# Tuning a minibinder against a KTSC domain protein

The starting design is a 78-residue minibinder that lays its second strand alongside the last strand of its target, a KTSC domain-containing protein from Sporomusaceae.

Target sequence: MDKVLQSVSIRSIRYDSVKQELDIHFLNRGTYRYQKVPLAVYEGLLLAELPDNYIEKQIKPNYQAVKMLTV

Starting design: QNNGAGLMPLFAGGRLVFAMPANPTPEEAIEVLRELIRLLRETTDPEQRRAIREAIREVAEDLLEALEEEEEEEEEEQ

Binder residues L16, F18 and M20 form backbone hydrogen bonds with target V71, L69 and K67, respectively. The binder's second helix adds packing and salt bridges to target R29 and K67. Below, residues belong to the binder unless marked as the target's.

All structures and outcomes here come from computation, not from an assay.

## Step 1

Problem: F18 pairs with target L69 through its backbone; V32, in helix 1, grazes that leucine. Does F18M/V32L give a stronger predicted partner than the start?

Solution: No, a much weaker one. M18 keeps the pairing, but L32 makes no lasting contact and I52 leaves target V71. The binder's internal packing may have shifted.

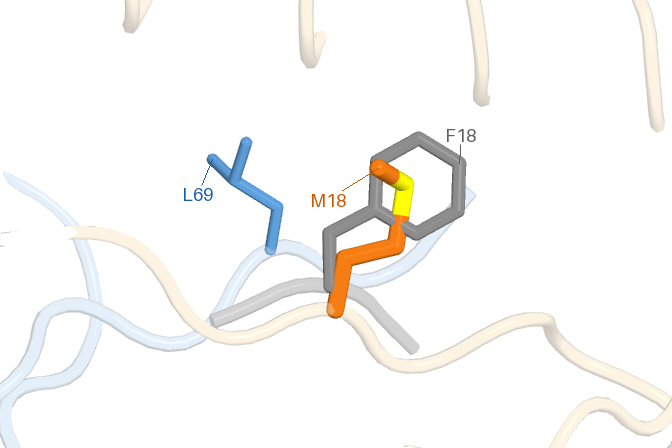
F18M beside target L69, with the old side chain gray, the new orange and the target blue. In every panel, a dashed line is a polar contact in that particular model; the text counts only contacts that most of the models share.

## Step 2

Problem: F18 pairs with target L69, M20 rests against target K67 and L69, and E65 salt-bridges target R29. What is the expected effect of F18Y/M20F/E65R?

Solution: It is expected to diminish binding greatly. No reliable complex emerges. Target R29 may repel R65, though either new ring could also interfere.

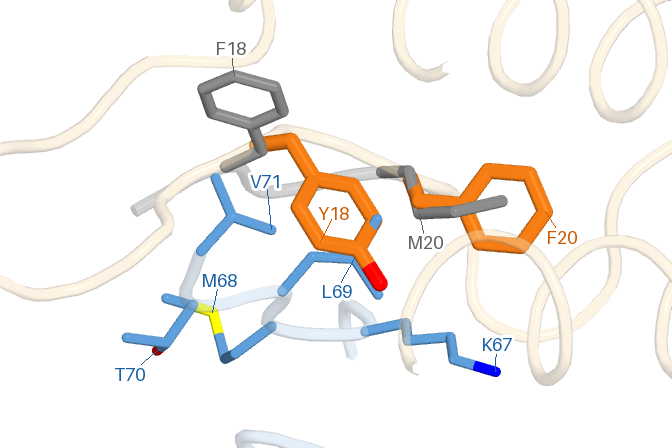
M20F and F18Y near target K67 through V71, overlaid on the earlier pose.

## Step 3

Problem: F18 pairs with target L69. In helix 2, A55 grazes target L69 and V71, while E61 lacks a steady partner. Summarise the consequence of F18L/A55H/E61V.

Solution: Enhanced predicted binding, making this the running best. L18 and H55 both pack against target L69, H55 hydrogen-bonds to target T70's backbone, and V61 brushes target R29. Better burial of the target leucine plausibly helps.

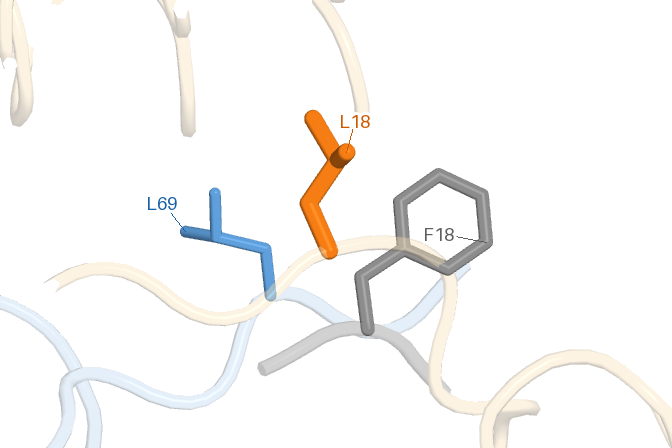
F18L beside target L69.

## Step 4

Problem: L16 touches target M68 and T70; L18 and M20 pair with target L69 and K67. Which is modelled to bind more tightly, L16F/L18Y/M20E or the running best?

Solution: The running best, by far. The variant cannot be placed confidently. Larger rings and a new charge may suit this nonpolar strand poorly.

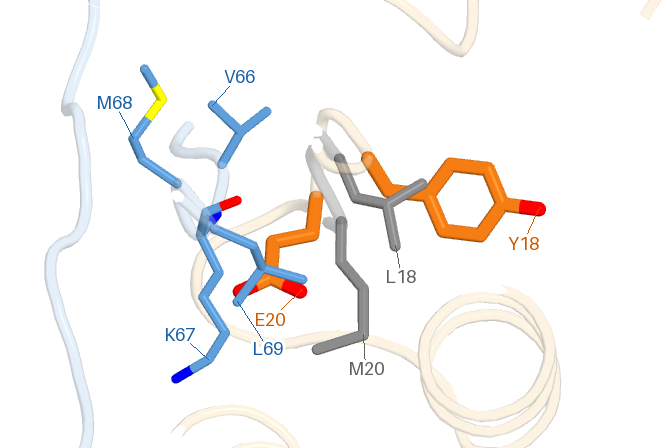
M20E and L18Y near target V66 through L69, overlaid on the earlier pose.

## Step 5

Problem: F11, in strand 1, has no stable contact; V17 meets target L69 and V71. Is F11R/V17W predicted to bind more weakly or more strongly?

Solution: More weakly, most likely. W17 lies against target M68 and T70, and R11 stays unengaged. R15, L16 and L36 lose contacts, suggesting a disturbed strand fit.

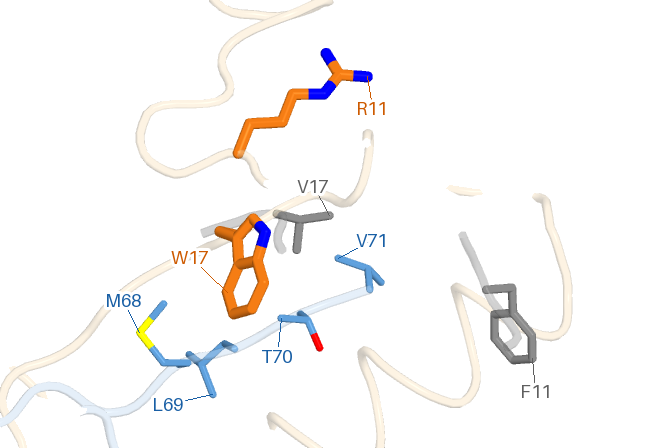
V17W and F11R with target M68 through V71.

## Step 6

Problem: R15 pairs with target V71; loop residue A22 nestles against target Y32 and A65. What happens on introducing R15F/A22L?

Solution: Predicted binding decreases sharply, with no dependable pose. Leucine may overfill the alanine's space, although R15F could contribute.

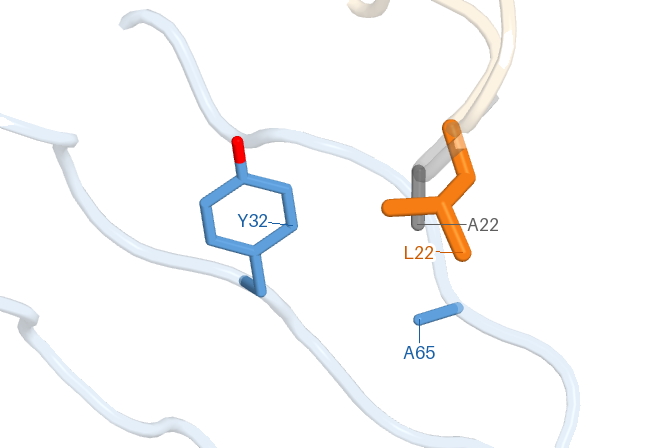
A22L beside target Y32 and A65.

## Step 7

Problem: M20 pairs with target K67; A22 touches target Y32 and A65. Does M20F/A22Q give a stronger predicted partner?

Solution: No, a far weaker one, without a credible docking arrangement. Both side chains grow, so crowding is plausible.

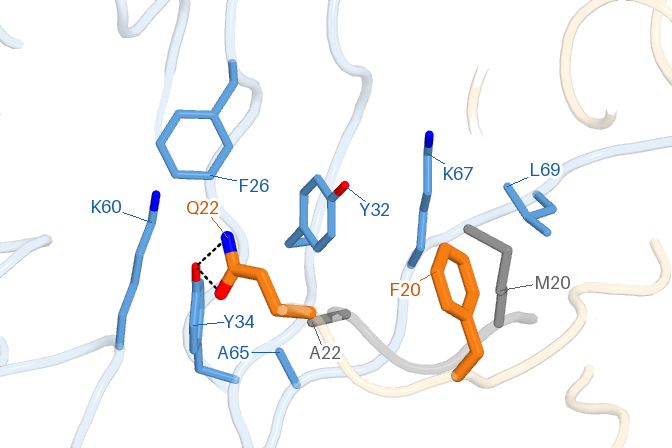
A22Q and M20F near target Y32, A65, K67 and L69.

## Step 8

Problem: A22 sits against target Y32 and A65; E65 salt-bridges target R29. What is the expected effect of A22F/E65D?

Solution: It is expected to diminish binding severely, and placement becomes uncertain. Phenylalanine probably crowds the loop site, while the shorter aspartate may reach the arginine poorly.

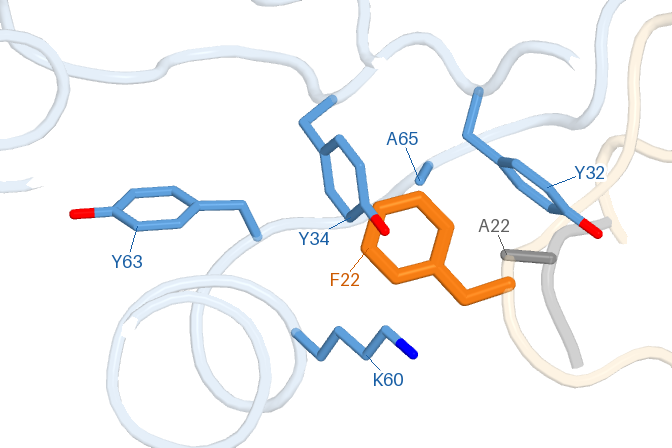
A22F near target Y32, Y34 and A65, overlaid on the earlier pose.

## Step 9

Problem: Neither L10, in strand 1, nor E69, in helix 2, consistently touches the target. Summarise the consequence of L10F/E69R.

Solution: Enhanced predicted binding; both substitutions carry forward. F10 reaches target M68, contacts shift at R15 and L16, and R69 stays unengaged. Favorable packing of a ring against methionine is a likely contributor, though untested alone.

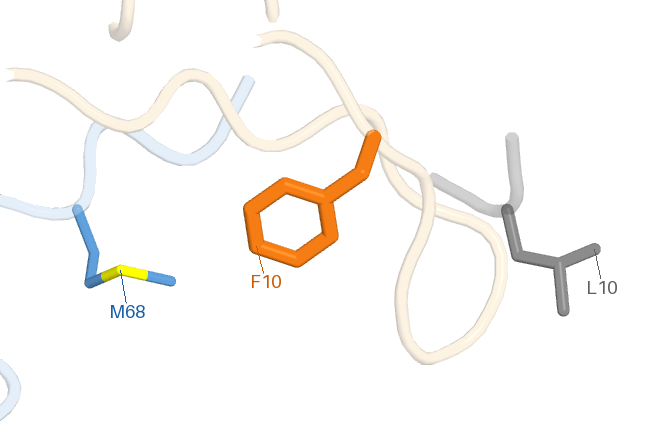
L10F beside target M68, with the old binder overlaid on the new pose.

## Step 10

Problem: A12 (strand 1) and P24 (loop) lack steady contacts; E58 touches target R29 and salt-bridges target K67. Which is modelled to bind more tightly, A12E/P24S/E58Q or the running best?

Solution: The running best. E12 bridges to target R33 near the like-charged target D23, S24 remains unengaged, and Q58 makes only glancing contacts. Losing the charge at 58 may outweigh the new bridge.

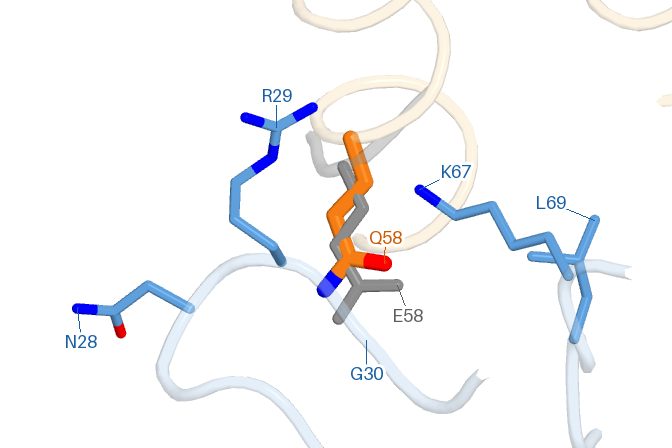
E58Q near target N28, R29, G30 and K67.

## Step 11

Problem: H55 engages target L69 and T70, V61 leans on target R29, and R69 has no steady partner. Is H55A/V61I/R69E predicted to bind more weakly or more strongly?

Solution: Much more weakly, with no trustworthy pose. Losing the histidine's contacts may matter, but the start docks with A55 and E69, so that explanation is incomplete.

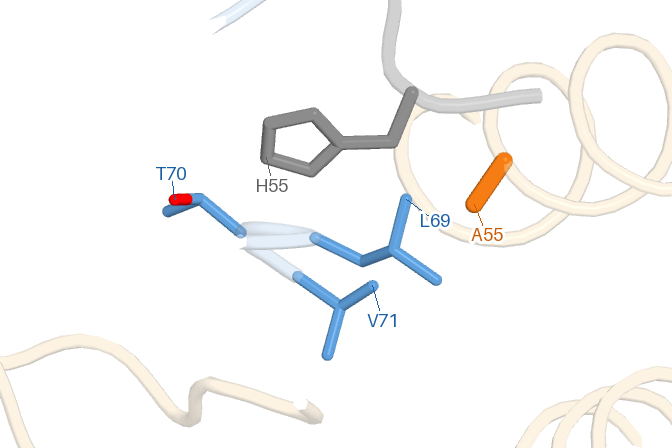
H55A near target L69, T70 and V71.

## Step 12

Problem: R15 contacts target T70 and V71, L18 covers target L69, and E58 salt-bridges target K67. What happens on introducing R15F/L18V/E58R?

Solution: Predicted binding decreases steeply, and no clear complex forms. Arginine at 58 would face target R29 and K67, suggesting repulsion; the strand substitutions may add to the loss.

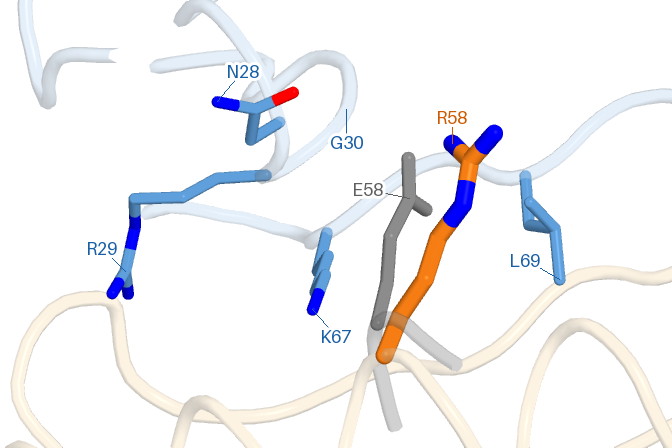
E58R near target R29, K67 and L69.

## Step 13

Problem: V17 rests on target M68; E65 salt-bridges target R29. Does V17A/E65Y give a stronger predicted partner?

Solution: No, a weaker one. A17 only skims target L69 and T70, and Y65 brushes target R29. Reduced nonpolar packing and the missing salt bridge could each contribute.

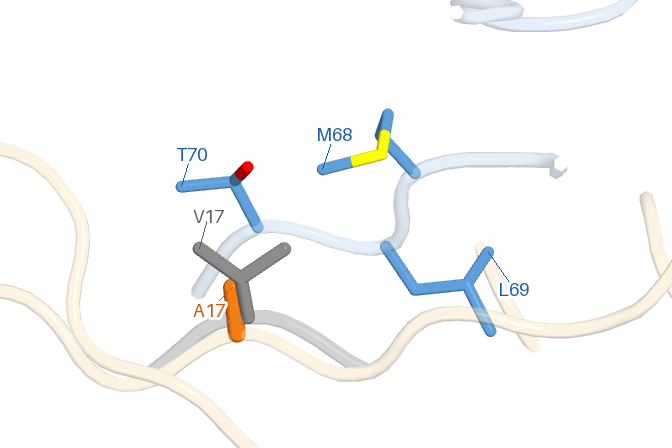
V17A near target M68, L69 and T70.

## Step 14

Problem: R15 contacts target T70 and V71, A22 meets target Y32, A65 and V66, and D62 bridges target R29 and K67. What is the expected effect of R15V/A22L/D62K?

Solution: It is expected to diminish binding greatly, leaving the pose unresolved. Charge reversal beside basic target residues and a crowded loop are both plausible causes.

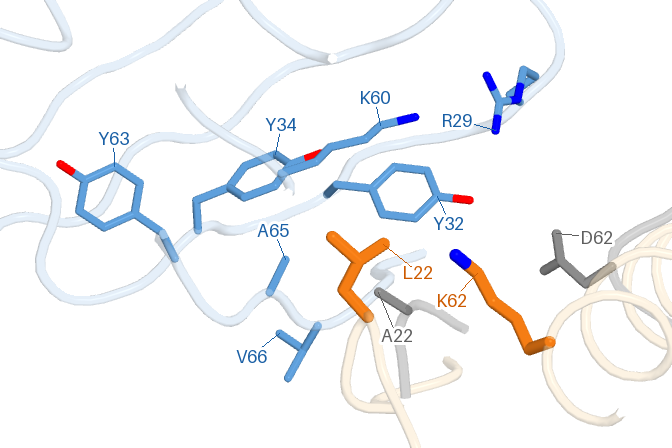
A22L and D62K with target R29, Y32, A65 and V66.

## Step 15

Problem: Neither Q1, at the N-terminus, nor A12 holds a target contact. Summarise the consequence of Q1N/A12E.

Solution: Enhanced predicted binding, giving a new running best. N1 stays unengaged, while E12 salt-bridges target R33. That attraction apparently outweighs nearby target D23 and L18's lost packing on target L69. This suggests step 10's loss involves P24S or E58Q.

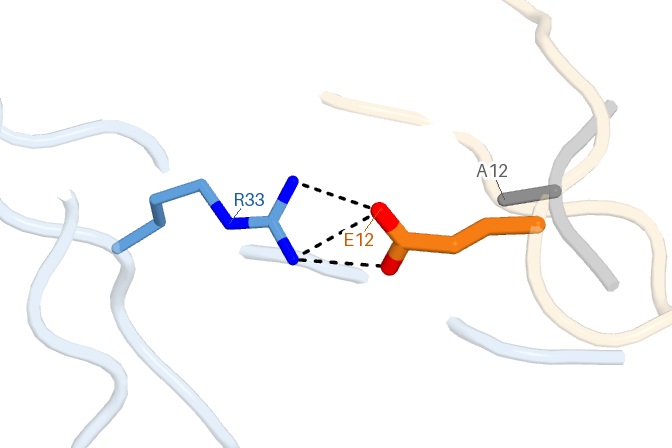
A12E beside target R33.

## Step 16

Problem: R15 and H55 hydrogen-bond to the backbone of target V71 and T70, respectively. Which is modelled to bind more tightly, R15N/H55M or the running best?

Solution: The running best, by a wide margin. The variant finds no convincing placement. Asparagine may lack arginine's reach, and methionine cannot reproduce histidine's hydrogen bond.

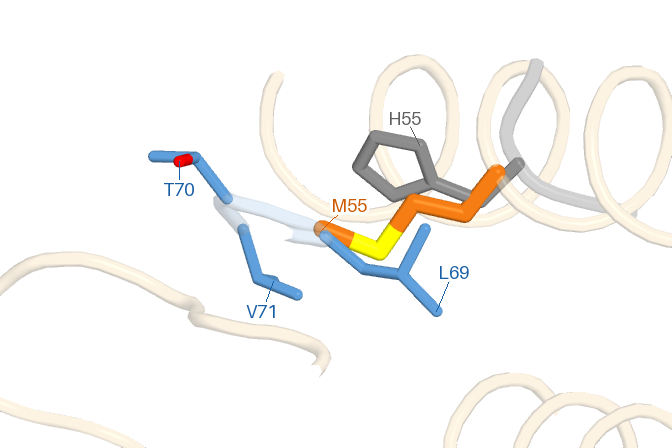
H55M near target L69, T70 and V71, overlaid on the earlier pose.

## Step 17

Problem: P21, in strand 2, grazes target K67, P24 is unengaged, and D62 bridges target R29 and K67. Is P21L/P24A/D62M predicted to bind more weakly or more strongly?

Solution: More weakly, most likely. L21 skims target A65 and V66, A24 stays unengaged, and M62 lies against target K67. Packing seems a poor replacement for the salt bridges, and removing prolines may also loosen the chain.

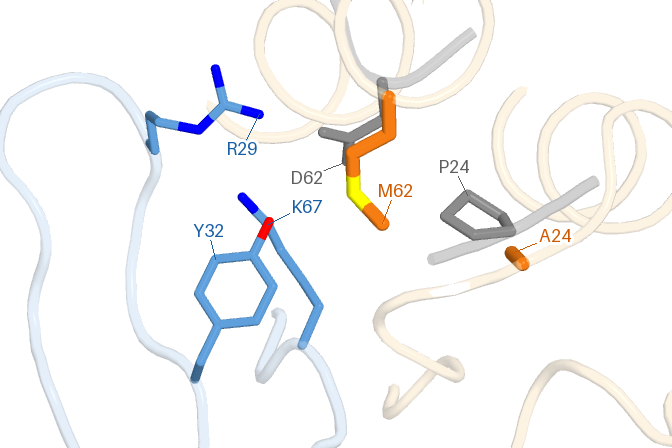
D62M and P24A with target R29, Y32 and K67.

## What this target wants

The best design comes from step 15. It carries Q1N/L10F/A12E/F18L/A55H/E61V/E69R and is predicted to bind far better than the start.

Final design: NNNGAGLMPFFEGGRLVLAMPANPTPEEAIEVLRELIRLLRETTDPEQRRAIREHIREVAVDLLEALEREEEEEEEEQ

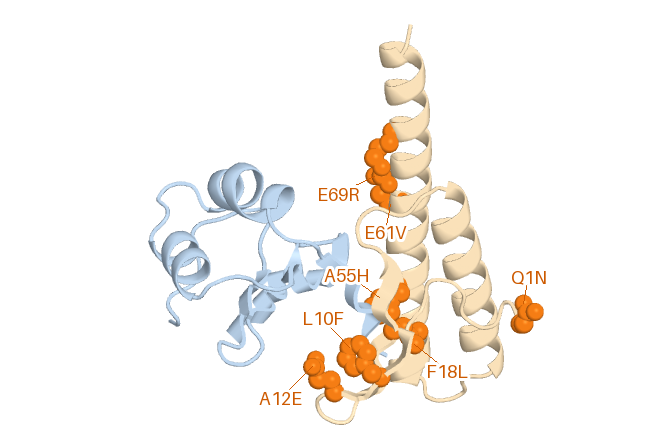
The final complex, with the target pale blue, the binder pale orange and changed side chains as orange spheres.

The predictions favor a binder strand paired with target K67 through V71, with medium-sized nonpolar side chains at 17, 18 and 20, followed by a small alanine at 22. Around it, they favor an aromatic F10 against target M68, H55 over target L69, and hydrogen bonds from R15 and H55 to the target's backbone. Acidic residues complete the interface: E58, D62 and E65 facing target R29 and K67, and E12 facing target R33.

The predictions disfavor variants that enlarge A22, put tyrosine at 18, replace V17, M20, R15 or H55, or remove or reverse those helix charges. Because every step combines substitutions, each single-position preference remains an inference.